# Side-chain requirements for a minibinder against a NifU family protein

A binder for this site had to cover greasy helical surfaces while accommodating the charged side chains and exposed backbone among them, since burying a polar group without a partner can cancel the benefit of packing. The target was a NifU family SUF system FeS assembly protein from Aerococcaceae, possibly one domain of it. All structures and effects described here were computed, with each modelled complex judged at its interface, and none was measured.

Target sequence: MALSLLDQLYRSLILEHSANPHHFGHLNQKTHEMQLLNPTCGDAVTVEIKVNDQDRIEAIAFNGQGCTISIASASLMTDLMVDKTVPEALDRIKAFTQLVGGATDSSTEEYSSDQIKDLLGDCAILAGVKQFPARYKCAILSWRALEFGLKEDSQDTLLDQDGITRKEV

Starting binder: DKILSAKEVPQFIAKLYDLFDAHDAAKARARARLGGAALRREEARLLRELYRGHDRIVEEFRQ

The predicted pose of the binder on its target:
């Protein structure tokens, strides 16, 4: 695996997204919301989503507190997900989960390296998390919040495997 | 432009993630002892240190 110096400069996107997160705050009108907690470090992220009548994410925001990677991951994710349909968003969550080494369909890799880059754009800079699994919960937290917010009837089994919990209402 | 070798890539990422952990810990310490304008000033200082640390790591891996 090789990185150009230009790719090294892209690592500062994590710094910029953590310092000045995009879409940070609350939506005026939301259709879906989910808050998840990473109990290892106490990070908590709420994702608010407005899905319109065409099954498209019209607006997305996040709020909460977290480590550098948690905040940067959420910020990058919200940029990616604006204007995506729900199926397109779920595909991107699956691609990101594969990128960072999370639980997916366990028997095969579903996406090629080229497909990952196309689906994830700037979010692919978090690929390093796969080599450093201690950062996995931070990287995936907001993506699971979006997934479970969109699905409305999801099971907690996958969250238990990630070591992430719902925050009590 | 230098391309990092297969040995250098994980070393570079490890140093970046260690930098992020140190920054997060410093922010937590500052939030535990400071508030208001003093906290905002300390957080601004810590952010400048984070960017400086990042630049130092990049320079370390440039040969």
């Amino acid at each position: 695996m090789a990185l150009s110096l230009l790719d090294q400069l892209y690592r500062s996107l994590i710094l910029e997204h953590s310092a000045n997160p995009h879409h940070f705050g609350h939506l005026n009108q939301k259709t879906h919301e989910m808050q998840l907690l990473n109990p290892t470090c106490g990070d908590a992220v709420t994702v608010e989503i407005k899905v319109n009548d065409q099954d498209r994410i019209e607006a997305i925001a996040f709020n909460g507190q977290g480590c550098t990677i948690s905040i940067a991951s959420a910020s990058l994710m919200t940029d990616l997900m604006v204007d995506k349909t729900v199926p397109e968003a779920l595909d991107r969550i699956k691609a990101f989960t594969q990128l960072v080494g999370g639980a997916t369909d366990s028997s095969t890799e579903e996406y090629s390296s080229d497909q990952i880059k196309d689906l994830l754009g700037d979010c692919a800079i978090l690929a390093g998390v796969k080599q450093f699994p201690a950062r996995y919960k931070c990287a995936i937290l907001s993506w699971r919040a979006l997934e479970f917010g969109l699905k409305e009837d999801s099971q907690d089994t996958l969250l238990d495997q990630d070591g992430i919990t719902r925050k009590e209402v | 432009d230098k391309i990092l070798s297969a040995k250098e890539v994980p070393q570079f990422i490890a140093k970046l993630y260690d930098l992020f952990d140190a920054h997060d810990a410093a922010k937590a310490r500052a939030r535990a002892r400071l508030g208001g304008a003093a906290l905002r000033r300390e957080e601004a200082r810590l952010l400048r240190e984070l960017y400086r640390g990042h630049d130092r790591i990049v320079e370390e891996f440039r040969q």

The 63-residue binder consisted of an N-terminal loop and two helices. Each step mutated the incumbent, the best design up to that point, and was compared with it.

## The faces of the two helices

The first step changed V to I at position 9 and P to R at position 10, and computed binding went up sharply. Binder V9 had rested on target M1, A2 and L3, whereas I9 only grazed target L5. Binder P10 had hardly reached target Q131 and F132, but R10 settled against Q131. Binder F12 also gained target L6, and binder H54 gained target Y10. Replacing proline may have regularized helix 1, although neither mutation can be credited alone. Both were carried forward.

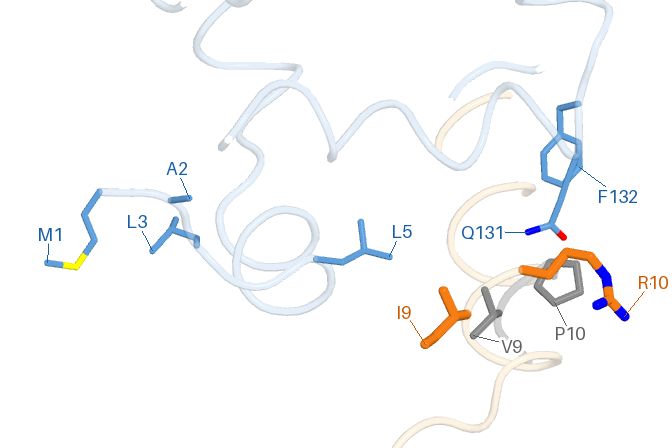
V to I at 9 and P to R at 10 near target M1, L5, Q131 and F132, with old side chains gray, new ones orange and target residues blue. Each close-up shows one of several predicted models, with close polar atoms joined by dashes; a bond that most other predictions lack is treated as absent in the text.

With F to H at position 12 and D to V at position 21, the design was predicted to bind far worse. The phenylalanine had lain against target L6, L9 and Y10, while histidine merely brushed D7. Valine could not keep the aspartate's salt bridge to target R135, and binder D18 lost its own bridge to that arginine. Lost packing and lost charge pairing could both have contributed.

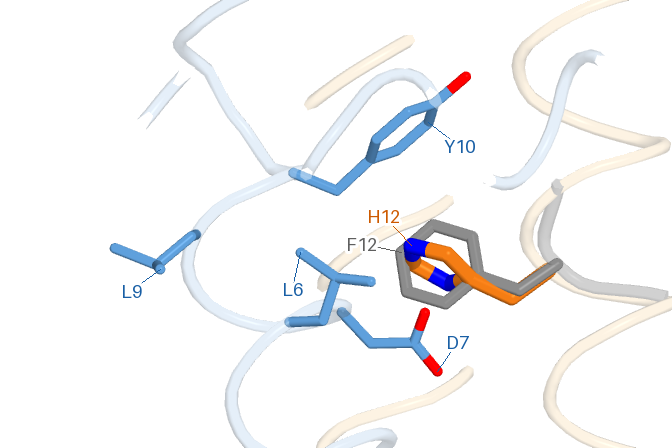
F to H at 12, with target L6, D7, L9 and Y10.

Changing R to W at position 62, near the end of helix 2, sent computed binding steeply down. Arginine had packed on target Y10; tryptophan lay on R11 instead, and the binder shifted. Binder F12 lost target L6 and binder H54 lost target Y10, suggesting that the bulky ring was accommodated at the expense of other contacts.

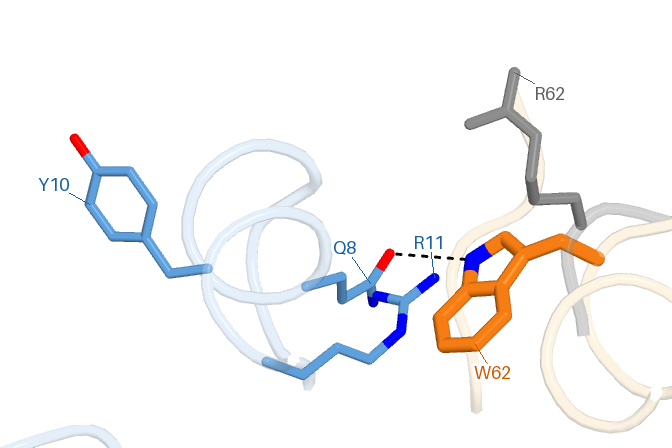
R to W at 62, with target Q8, Y10 and R11.

Next came I to Y at position 13 and Y to I at position 17, a pair predicted to bind much worse. The new tyrosine kept the isoleucine's contacts with target L9, G128 and F132 and added a hydrogen bond to the backbone of I125. At 17, however, isoleucine retained only target F132 and R135, giving up I69, G128, V129 and hydrogen bonds to V129 and R135. Binder D18 also lost its salt bridge. The depleted contacts at 17 were the likelier cause, though that mutation was not isolated.

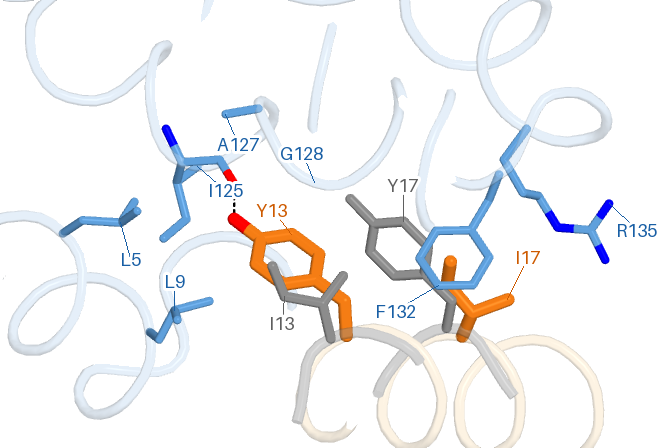
I to Y at 13 and Y to I at 17, with target I125, G128, F132 and R135.

Computed binding also fell a long way with V to N at position 58 and R to V at position 62. Both sites touched target Y10 before and after, and the only loss was a backbone hydrogen bond between binder Y17 and target R135. These contacts did little to explain so large a drop.

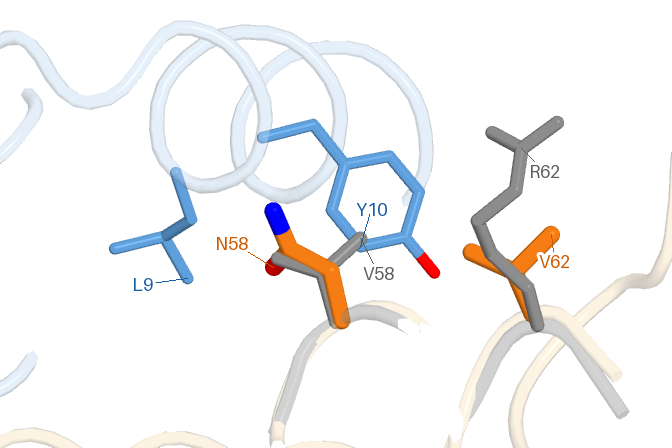
V to N at 58 and R to V at 62, with target L9 and Y10.

## Helix 1 beside target C67, T68 and I69

After D to K at position 24, computed binding went far down. Aspartate had packed on target C67 and hydrogen-bonded to both the side chain and backbone of T68. Lysine, which cannot accept hydrogen bonds when charged, found no stable partner. Binder R10 also lost target Q131, and binder I13 and Y17 lost target G128, so the disturbance apparently spread along the helix.

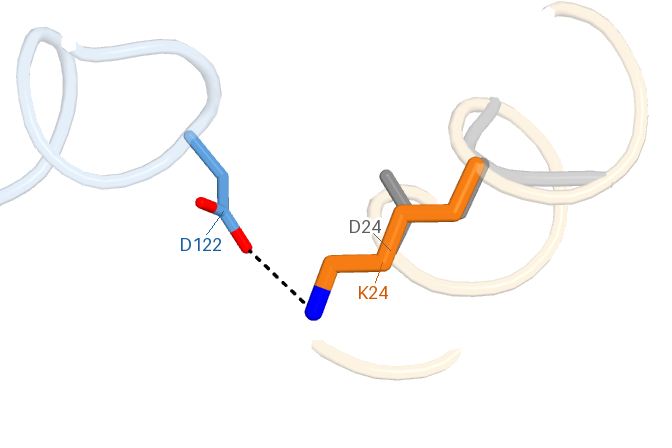
D to K at 24 with target D122, the old binder laid onto the new pose.

Combining Y to Q at position 17 with D to E at position 24 gave a design predicted to bind far worse. The binder could no longer be placed reliably, so its new contacts were unknown. Glutamine removed the ring that had spanned target I69 to R135, while glutamate kept the charge but lengthened the side chain that had met target T68. Either could have been responsible.

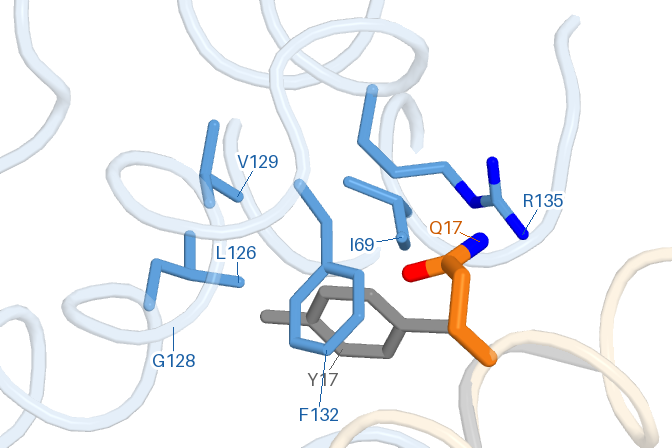
Y to Q at 17 with target I69, V129, F132 and R135, the variant laid onto the earlier design's pose.

F to I at position 20, together with V to E at position 58, likewise brought computed binding down heavily and left the binding geometry uncertain. The phenylalanine had covered target I14, L15, T68 and I69, and the valine had touched target Y10. Short, branched isoleucine may have fitted that patch poorly, or glutamate may have been costly to bury.

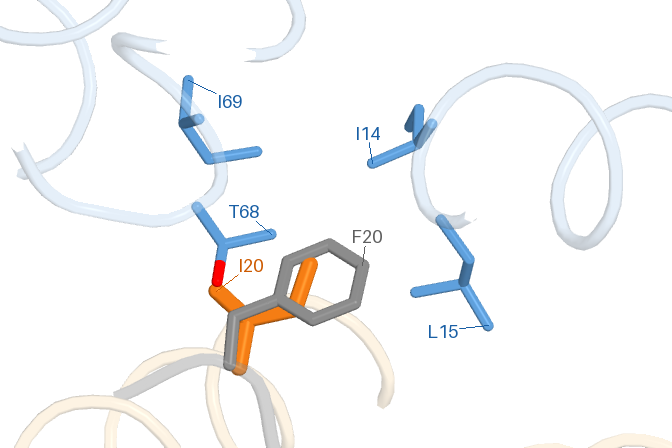
F to I at 20, with target I14, L15, T68 and I69.

D to Y at position 24 left computed binding essentially unchanged, and the incumbent stayed. Tyrosine gave up the hydrogen bonds to target T68 but packed on G66 and C67 and formed a hydrogen bond with D43. Elsewhere, binder Y51 engaged target E16, while binder I13 and Y17 each lost a contact. A negative charge therefore seemed dispensable at 24 if the replacement found partners of its own.

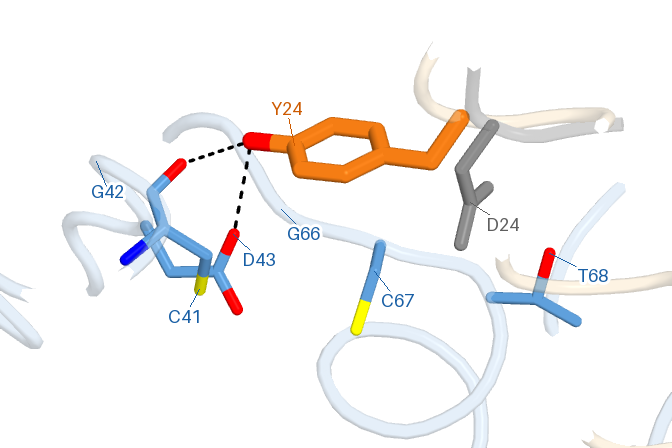
D to Y at 24, with target D43, G66, C67 and T68.

## Around the target's N-terminal helix

On its own, F to R at position 12 was predicted to make binding much worse. Of the phenylalanine's partners, target L6, L9 and Y10, arginine kept only L9. Binder R10 and Y17 gained hydrogen bonds, to target Q131 and Q8 respectively, but binder I13 lost target G128 and binder H54 lost target Y10. The new polar contacts apparently could not replace a nonpolar ring on this greasy patch.

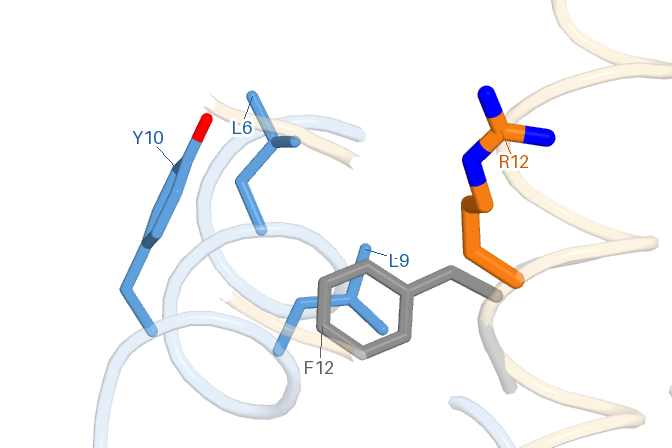
F to R at 12, with target L6, L9 and Y10.

When F to N at position 12 accompanied L to W at position 50, computed binding dropped greatly and no dependable arrangement of the complex emerged. Small, polar asparagine was a poor chemical match for target L6, L9 and Y10, consistent with the other replacements at 12. Tryptophan may also have crowded target L15, where the leucine had rested.

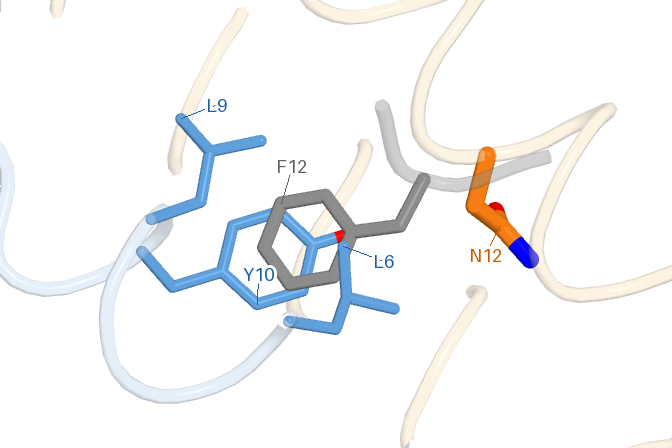
F to N at 12, with target L6, L9 and Y10.

The pairing of L to H at position 4 and D to N at position 21 was predicted to bind worse. Leucine had packed on target L6, whereas histidine scarcely touched Y10. Asparagine reduced the salt bridge with target R135 to a hydrogen bond, and binder D18 and Y17 lost polar links to the same arginine. New packing by binder L16 and F61 evidently did not compensate.

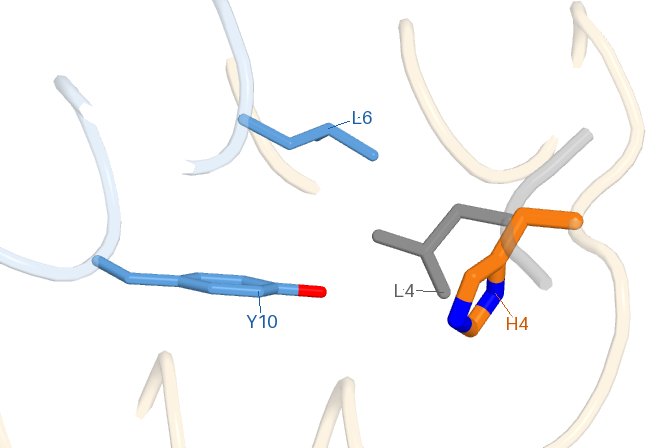
L to H at 4, with target L6 and Y10.

L to G at position 4 alone also made computed binding go down. The contact with target L6 vanished, with no other contact changes. As with histidine, this suggested that the loop benefited from a nonpolar side chain against L6, although glycine may also have made it more flexible.

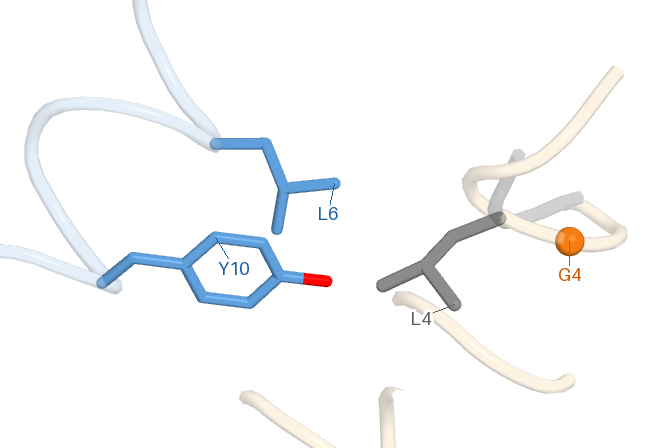
L to G at 4, with target L6 and Y10.

With H to F at position 54, computed binding went up. Histidine had packed on target Y10, S12 and L15 and hydrogen-bonded to the backbone of L9. Phenylalanine gave up that bond and lay against target D7, Y10, R11 and L15. Binder I9 gained target M1 and binder Y51 hydrogen-bonded to target E16, while binder L50 lost target L15. A nonpolar ring probably suited the surrounding tyrosine, leucine and arginine stem better than a polar one. This design became the incumbent.

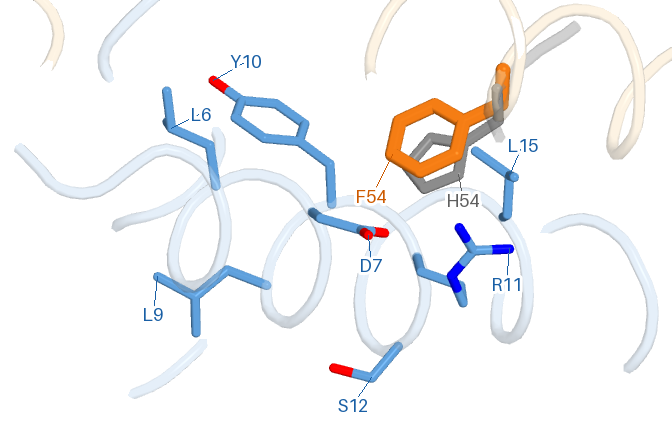
H to F at 54, with target D7, L9, Y10, R11 and L15.

## Contacts near target A19, A2 and I14

Shortening L to V at position 47 made no real difference to computed binding and was not retained. Both side chains reached target A19. Binder L50 regained target L15 and binder Y51 hydrogen-bonded to the backbone of target E16, while binder Y17 lost target V129. A smaller hydrophobic group seemed sufficient here.

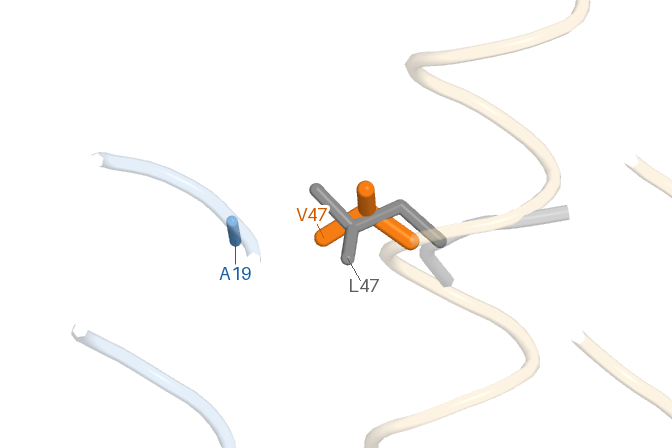
L to V at 47, with target A19.

The design with I to F at position 3 was predicted to bind about as well as the incumbent, which remained in place. The ring kept target A2 and added M1, but binder I9 lost M1, so one contact may simply have replaced another.

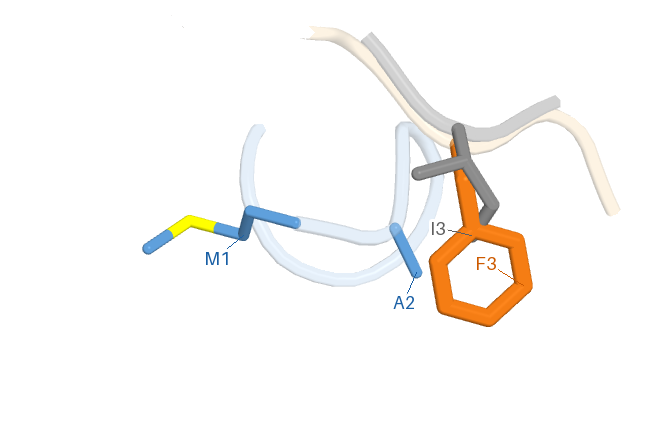
I to F at 3, with target M1 and A2.

Computed binding held level with F to M at position 20, and the mutation was not adopted. Methionine kept target I14, T68 and I69 but lost L15, which binder L50 picked up; binder I9 lost target M1. A long, flexible hydrophobic chain could apparently stand in for the ring.

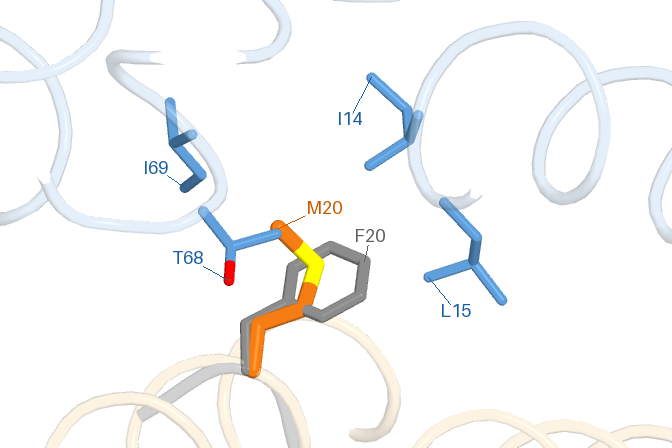
F to M at 20, with target I14, L15, T68 and I69.

## The interface as a whole

The best design carried V to I at position 9, P to R at position 10 and H to F at position 54. It was predicted to bind far better than the start, with a confidently modelled interface.

Final binder: DKILSAKEIRQFIAKLYDLFDAHDAAKARARARLGGAALRREEARLLRELYRGFDRIVEEFRQ

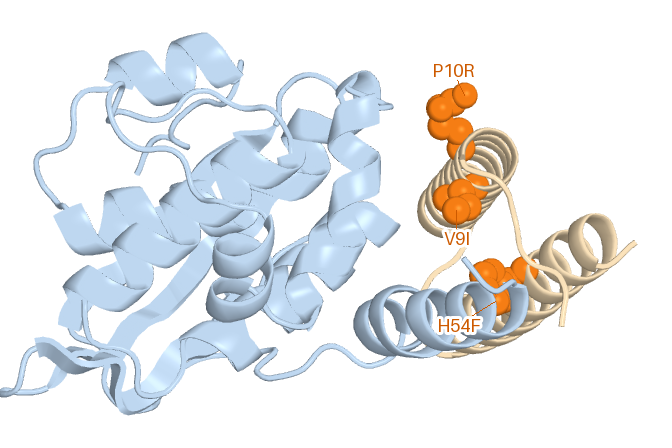
The final complex, with the target pale blue, the binder pale orange and side chains that differ from the start as orange spheres.

The predictions favored nonpolar coverage of the target's N-terminal region, with phenylalanine at binder positions 12 and 54 around target Y10 and leucine at 4 against target L6. On helix 1, they favored I9 and R10 as a pair, and phenylalanine or methionine at 20 over target I14 and I69. Position 24 needed a side chain able to pack and hydrogen-bond near target C67, as aspartate and tyrosine did. Tyrosine at 17, across target V129 and F132, and aspartate at 21, opposite target R135, appeared worth keeping, although they were changed only alongside other mutations. Positions 3 and 47 each tolerated another hydrophobic residue.

The predictions argued against polar or charged residues at 12, glycine at 4, lysine at 24 and tryptophan at 62. Less certainly, because the evidence came from paired mutations, they also disfavored polar replacements for valine at 58 and isoleucine at 20.